# An antibody Fv against a rubrerythrin family protein, side chain by side chain

An arginine stands out on the helical surface of this target, a rubrerythrin family protein from Bacillota. In the starting antibody Fv design, it lies against a tyrosine ring, hydrogen-bonds to a loop and pairs its charge with a glutamate. All structures and binding effects described here are computed, and none has been checked by experiment.

Target sequence: MKNAKRDITLNEKDSIEDMAQTERTLFYAFARALFKAERHETREMIWRGMERAARNVFFLEGLSDGAQRQ

Starting Fv: VH: QVQLQESGPGLVKPSETLSLTCTVSGYSISPGEYSGWIRQPPGKGLEWIGSIDHSGNTYYNPSLKTRVTISVDTSKNQFSLKLSSVTAADTAVYYCARLFFFELGEDGNTLVLIFIWGQGTMVTVSS VL: QSALTQPPSASGSPGQSVTISCTGTSSDVGGYNDVSWYQQHPGKAPKLMIYENSERPSGVPDRFSGSKSGNTASLTVSGLQAEDEADYYCSSGESGNTVVFGGGTKLTVL

This is the structural model for those sequences.
Amino acid sequence: MKNAKRDITLNEKDSIEDMAQTERTLFYAFARALFKAERHETREMIWRGMERAARNVFFLEGLSDGAQRQ
Amino acid sequence: QVQLQESGPGLVKPSETLSLTCTVSGYSISPGEYSGWIRQPPGKGLEWIGSIDHSGNTYYNPSLKTRVTISVDTSKNQFSLKLSSVTAADTAVYYCARLFFFELGEDGNTLVLIFIWGQGTMVTVSS
Amino acid sequence: QSALTQPPSASGSPGQSVTISCTGTSSDVGGYNDVSWYQQHPGKAPKLMIYENSERPSGVPDRFSGSKSGNTASLTVSGLQAEDEADYYCSSGESGNTVVFGGGTKLTVL
């Protein structure tokens, strides 16, 4: 059981970069979608998603930088 | 860390109800975001089961619609799948997922991204 | 329902290019709905490889490319490598906020 905690921690660090890549993808996809979106309600939803993705990228990249030093 | 975690019984008897829960960690749902379920029978392809949007509207695969209920418990950051009257054909790995579905213009141009998948949980239907 | 048609298998040698087709109808691929492609290695969850017909997510190498014409979408894997051996699924939206997948293609690297 004790060794499982260590393995989970290592897997968690490796997966942080994958999550950052996902959030970057969402940001760019939303930016492209915002350019195409016609209705105000749709544009507002996309914009809020872009804002959240940007925040998540910033947070995850900070964690990813820390993991890389180990 | 996994942002989505499936939980529920791995074995369900025929004619009973398959019940799974997906626990979401890390972030709040945006208006264009859907929570969904996808399954994969052993050795076979992916099948979308259904989704629920931020307002609680549900959308189901027509082939499963009469047996499927998807619901959300926002107080626990969870969403659930119930599939009634199961048979051996419902044996599969079940994935919960997060996706975006936006209609962008008058011609029905859509953005559909299944961007986060759970690890999957095997459910076997057997006596 | 699995409404989109993919070949069940495809193969190529290292360094070659392989193209996987995904054929639907005017209500999904042939409409204005964008096609996504997912890669799945054994025992793992699928991974998004292409969205909006031809766009690559962050971290996906440019040897993966996608296109769409009429009712058919295509995924091309160039410079084929051993780790590309996996199952590949196309997906499209439909009216009524529903999602369809292709039947899947097992790509073998020879």

HC and LC mark residues of the antibody's heavy and light chains, and residues without a chain label belong to the target. Numbering is sequential along each chain, with no antibody scheme applied.

That arginine is R52, and it faces CDR-H1. CDR-H3 covers a hydrophobic patch formed by L26, F30, M45 and I46, then reaches a loop at A37 and E38. The light chain meets the helix from Q21 to K36. Each mutant is built on and compared with the baseline, the best design so far, which is initially the starting Fv.

## The hydrophobic patch and its flanks

HC F100V/F102D with LC Y51R is predicted to weaken binding severely. In the baseline, HC F100 rests on L26 and F30, HC F102 on F30, M45 and I46, and LC Y51 on T25 and A29. The mutant cannot be placed reliably on the target. Shrinking one aromatic side chain and swapping the others for charges probably suits this largely nonpolar surface poorly.

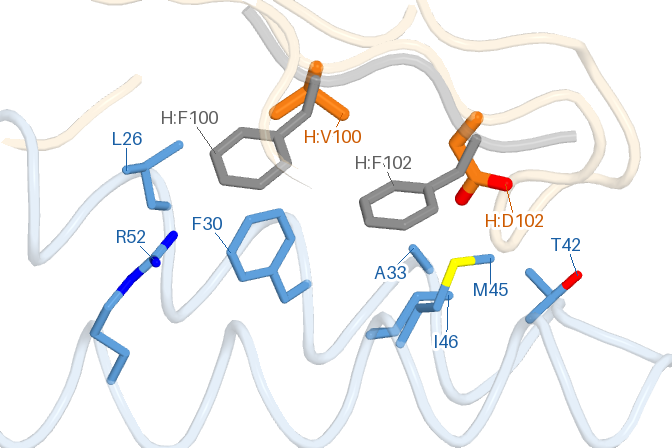
HC F100V/F102D, overlaid on the baseline's pose near L26, F30, M45 and I46, with old side chains gray, new ones orange and target residues blue. In every panel, a dashed line is a polar contact in that particular model; a bond that most other predictions lack is treated as absent in the text.

HC L104V with LC S58D leaves predicted binding about the same, so the baseline stays. Valine still touches A33 and K36 but loses leucine's contact with A37 and its backbone hydrogen bond to E38. The aspartate turns a hydrogen bond with R24 into a salt bridge, yet sits near the like-charged E17. Gains and losses may cancel.

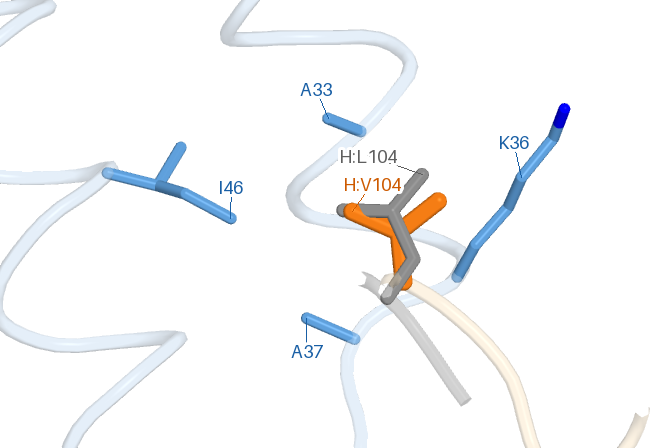
HC L104V beside A33, K36 and A37.

With HC L104Y/N109R and LC S58P, the modelled interface deteriorates. Of leucine's partners, tyrosine keeps only K36, and the new arginine finds no stable contact. Proline lies against R24, T25 and Y28 but gives up serine's hydrogen bonds, as expected of a residue with neither a hydroxyl nor a backbone NH.

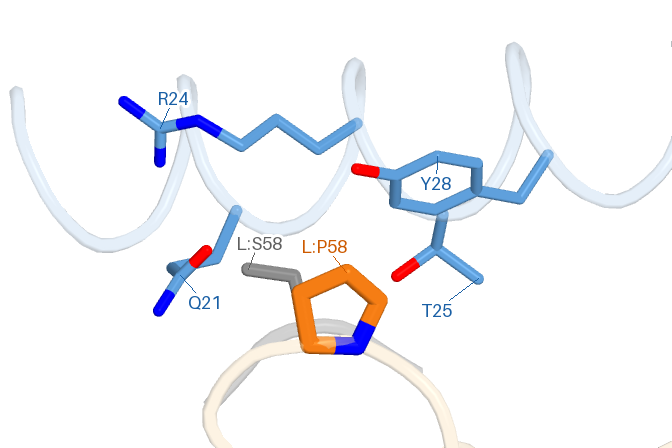
LC S58P with Q21, R24, T25 and Y28.

HC P31R/F100V/L104V is predicted to weaken binding. HC residue 31 lets go of M45 and R48, while HC V100 reaches only F30 and HC V104 only K36. LC S58 also loses its hydrogen bond to R24. Valine is hydrophobic, but it seems too short to cover the same ground as phenylalanine or leucine.

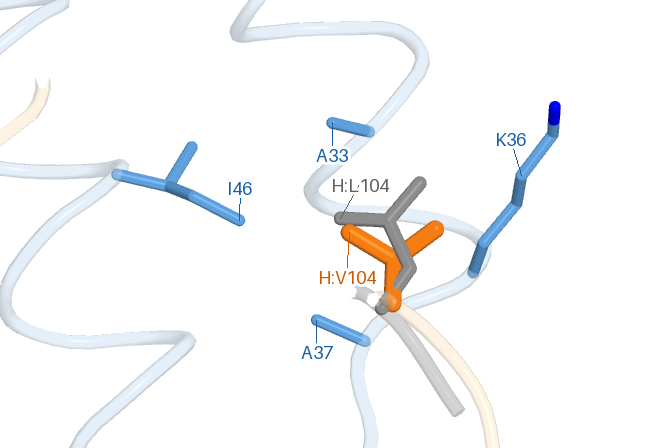
HC L104V among A33, K36, A37 and I46.

For HC L104H with LC P57F, the modelled interface deteriorates sharply. The original leucine lies along A33, K36 and A37, and the proline against T25. A polar ring at one site and extra bulk at the other could each be disruptive, but there is no trustworthy bound structure from which to judge.

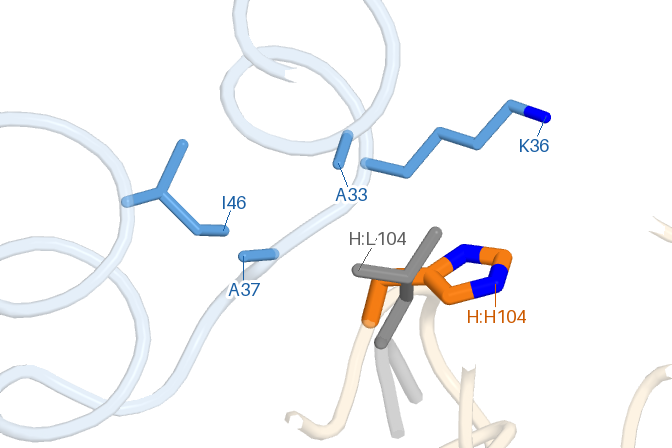
HC L104H near A33, K36 and A37.

HC F102Y with LC S58D makes little difference to predicted binding and is not kept. Tyrosine holds on to M45 and I46 but loses F30, while the aspartate again pairs with R24 and approaches E17. The patch appears to tolerate another large aromatic ring.

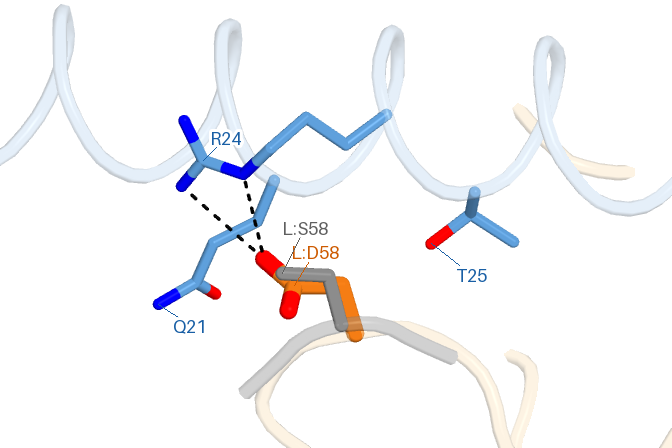
LC S58D alongside Q21, R24 and T25.

## Around E38, R32 and R52

With HC S28D/G105T and LC E55Q, the modelled interface improves, and this mutant becomes the baseline. Threonine settles against E38, which glycine only grazed. HC D28 preserves the backbone hydrogen bond to R52, and LC Q55 stays against R32 without the former salt bridge. The added packing is a plausible cause, though the substitutions are not tested separately.

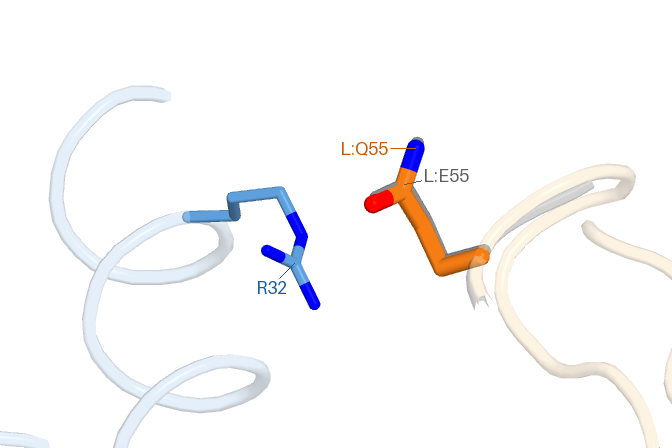
LC E55Q next to R32.

HC E33D/T105N is predicted to weaken binding. Aspartate retains the salt bridge to R52 and asparagine still lies against E38, so the contacts do not explain the result. The shorter acid, or the loss of threonine's methyl group, might make for a poorer fit.

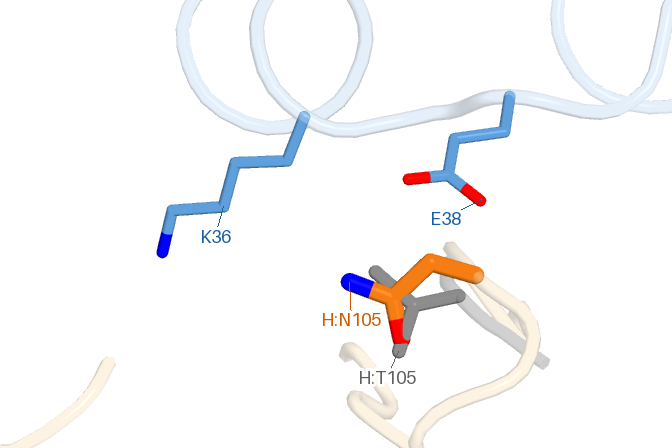
HC T105N with K36 and E38.

HC F100N/L111R makes the modelled interface deteriorate greatly. Asparagine keeps phenylalanine's contact with F30 but loses L26. Where leucine merely brushed A29 and A33, arginine brings a positive charge close to K36. Repulsion and poorer hydrophobic cover likely outweigh the new contacts that HC Y27 makes with M19, N56 and L60.

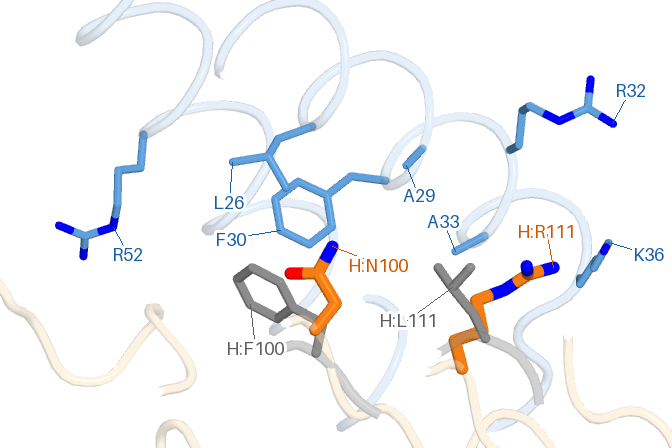
HC F100N/L111R facing L26, A29, F30, A33 and K36.

Predicted binding holds roughly steady with HC R98S/E106A, and the baseline is unchanged. The substitutions remove a positive charge near R52 and a negative one near E38, while alanine keeps the backbone hydrogen bond to E38. HC L111 also gains contact with F30. These changes look favorable, and the contacts leave the lack of benefit unexplained.

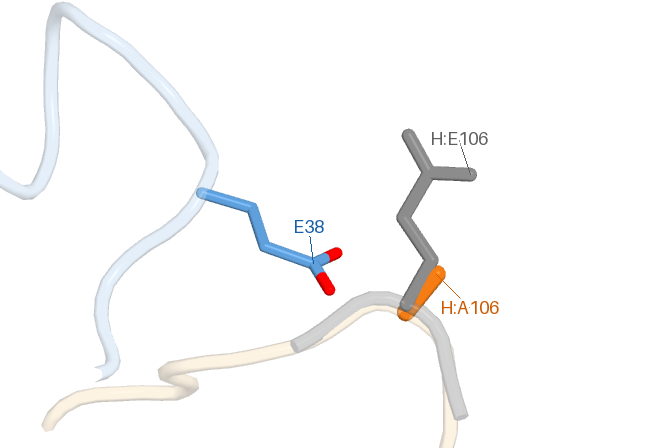
HC E106A beside E38.

HC E106S/F115V is predicted to strengthen binding, and both substitutions enter the baseline. Serine removes the like charge near E38, keeps the backbone hydrogen bond and adds one through its hydroxyl. Valine touches T22 and L26, just as phenylalanine did. The extra bond, which alanine cannot offer, may matter, but valine's fit could contribute too.

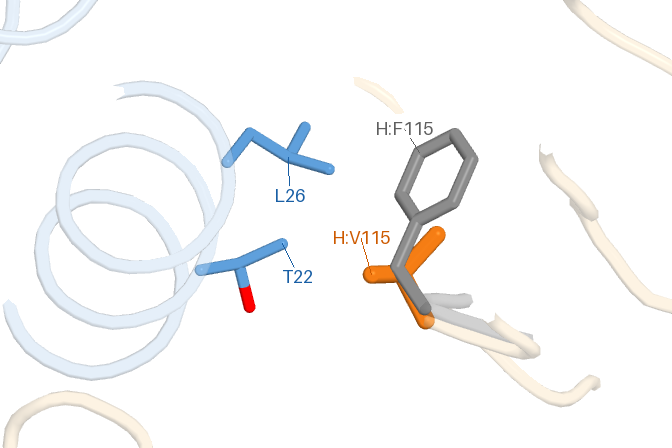
HC F115V with T22 and L26.

## CDR-H3 and the neighboring helix face

The modelled interface deteriorates with HC L104I/S106R. Isoleucine reproduces leucine's contacts, including the backbone bond to E38. Arginine reaches R39 but forfeits serine's side-chain hydrogen bond to E38. That loss could be responsible, as could isoleucine's branching close to the backbone.

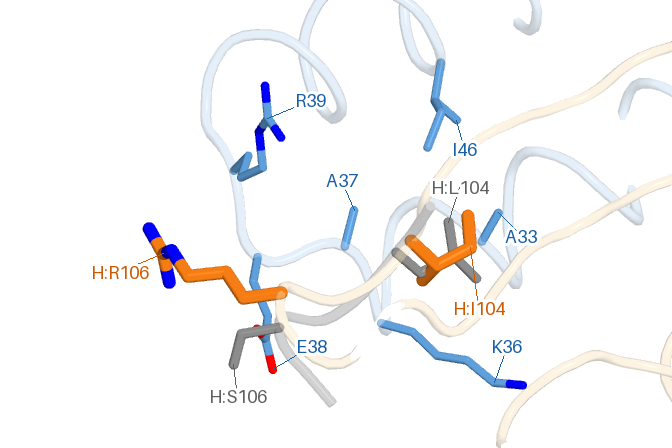
HC L104I/S106R near A33, K36, A37, E38 and R39.

HC P31D/F102H/T105P is predicted to weaken binding by a wide margin. Histidine leaves F30, M45 and I46 for A33 and K36, and proline loses threonine's contact with E38. The aspartate trades M45 for a salt bridge to R52, while HC D28 and HC S30 lose their hydrogen bonds to that arginine. The new charge pair apparently cannot offset such widespread losses.

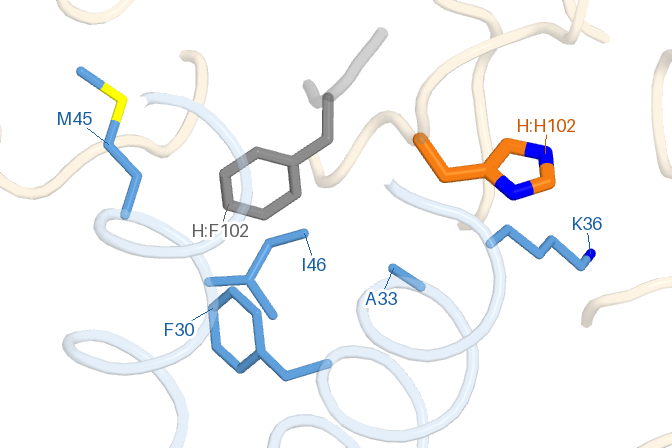
HC F102H amid F30, A33, K36, M45 and I46.

When HC T105H joins LC Y51M, the modelled interface deteriorates. Histidine adds a hydrogen bond to E38, and methionine keeps tyrosine's contacts with T25 and A29. The losses lie nearby: LC E52 no longer pairs with K36, and LC S58 no longer rests on R24. The tyrosine ring may help position the light chain.

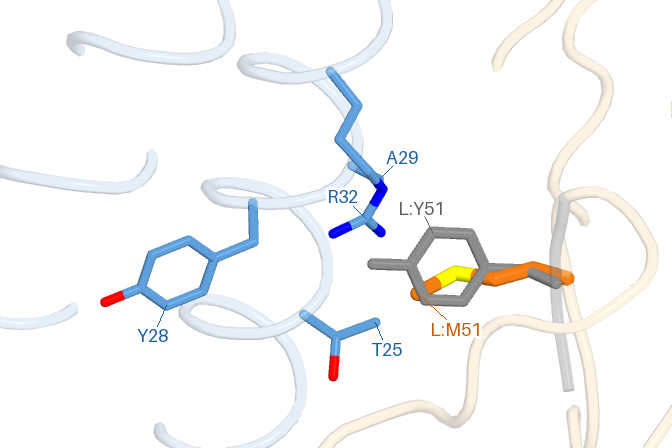
LC Y51M against T25, Y28, A29 and R32.

## R52 and the helix from Q21 to Y28

HC P31M/R98Y is predicted to weaken binding. Methionine loses proline's contact with M45 and only skims R48. Tyrosine replaces a like charge near R52 with a hydrogen bond, but HC D28 and HC S30 lose theirs. Disturbing CDR-H1 seems to cost more than is gained, even with HC H54 now touching M45 and LC D34 pairing with K36.

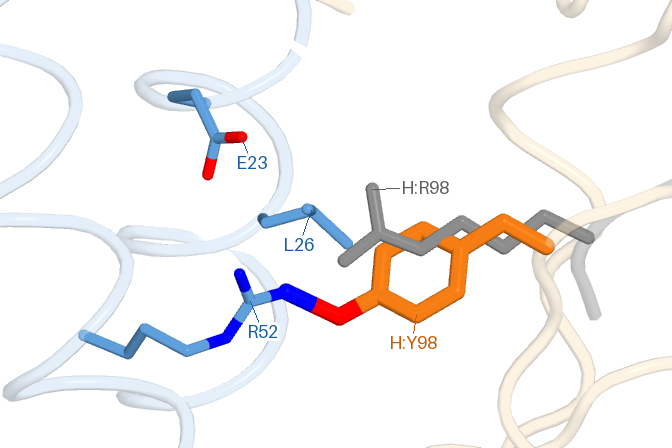
HC R98Y near E23, L26 and R52.

HC I29A/L111F with LC S58F leaves the modelled interface about as good as before, and the baseline stands. HC F111 covers A29, F30 and A33 more fully than leucine, and LC F58 extends to Y28. Meanwhile, HC residue 29 loses its faint contact with R52, HC S30 its hydrogen bond to R52, and HC I116 its contact with T22. Extra aromatic packing need not bring a net gain.

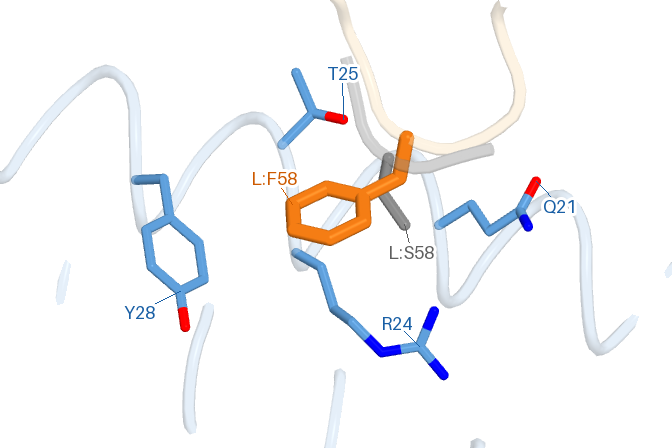
LC S58F along Q21, R24, T25 and Y28.

With HC V115I and LC P57L, the modelled interface deteriorates. Isoleucine adds T25 to valine's contacts, and leucine touches T25 as proline did. Next door, however, LC S58 loses its packing against R24 and its backbone hydrogen bond to T25. Proline's rigidity may be what holds this stretch in place.

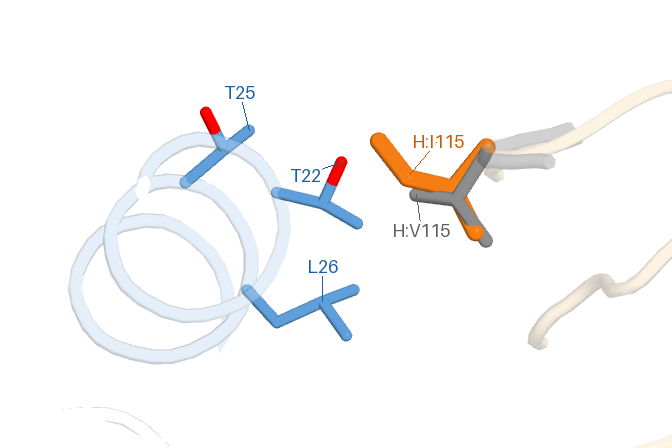
HC V115I beside T22, T25 and L26.

HC S30L/V115Y is predicted to strengthen binding and becomes the baseline. Leucine exchanges serine's hydrogen bond to R52 for packing against it. Tyrosine keeps T22 and L26 while extending a hydroxyl to R52. HC P31 also gains R48 and HC L111 gains F30, although HC I116 loses T22. Arginine has both a nonpolar stem and a hydrogen-bonding tip, and this pair plausibly serves both.

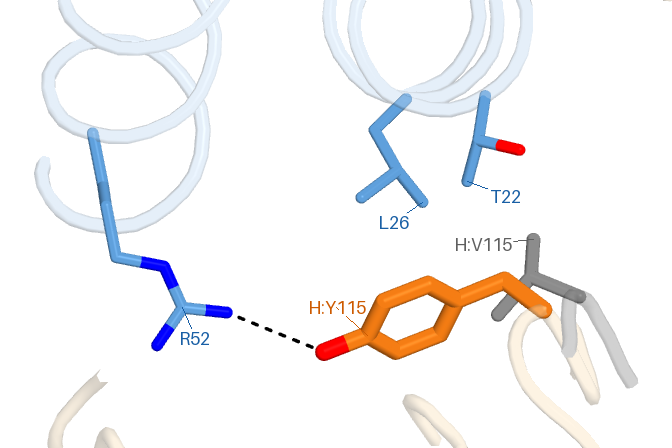
HC V115Y with T22, L26 and R52.

## The whole interface

The best design overall carries HC S28D/S30L/G105T/E106S/F115Y and LC E55Q, and its modelled interface is far better than the starting one.

Final Fv: VH: QVQLQESGPGLVKPSETLSLTCTVSGYDILPGEYSGWIRQPPGKGLEWIGSIDHSGNTYYNPSLKTRVTISVDTSKNQFSLKLSSVTAADTAVYYCARLFFFELTSDGNTLVLIYIWGQGTMVTVSS VL: QSALTQPPSASGSPGQSVTISCTGTSSDVGGYNDVSWYQQHPGKAPKLMIYENSQRPSGVPDRFSGSKSGNTASLTVSGLQAEDEADYYCSSGESGNTVVFGGGTKLTVL

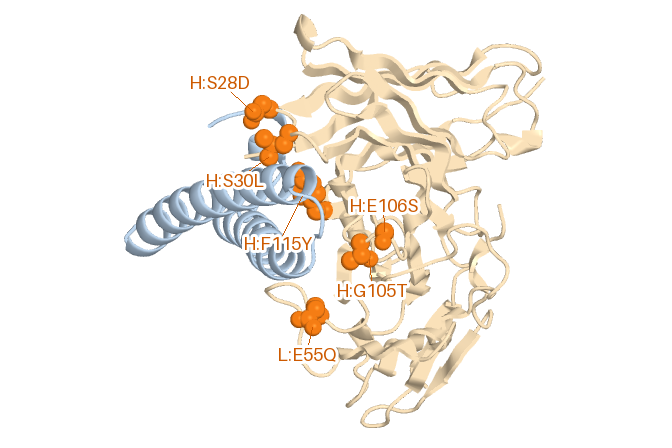
The final complex, with the target pale blue, the binder pale orange and side chains that differ from the start as orange spheres.

The predictions favor large aromatic side chains at HC 100 and HC 102 to cover L26, F30, M45 and I46, with leucine at HC 104 lying along A33, K36 and A37. Beside E38, they favor small hydroxyl-bearing residues, HC T105 and HC S106, with the loop's backbone hydrogen bonds intact.

Around R52, the preferred chemistry is mixed: packing from HC Y27 and HC L30, a salt bridge from HC E33, and hydrogen bonds from HC Y115 and the HC D28 backbone. Along the helix, the favored design keeps aromatic LC Y51, rigid LC P57 and acidic LC E52, which pairs with R32 and K36. LC 58 appears more tolerant, with aspartate and phenylalanine both preserving its backbone bond to T25.

Because the substitutions come in groups, these preferences remain inferences. The predictions argue against small or polar residues over the hydrophobic patch, a positive charge beside K36, and replacing HC P31 or LC P57. They also suggest weighing any new contact against those it costs nearby.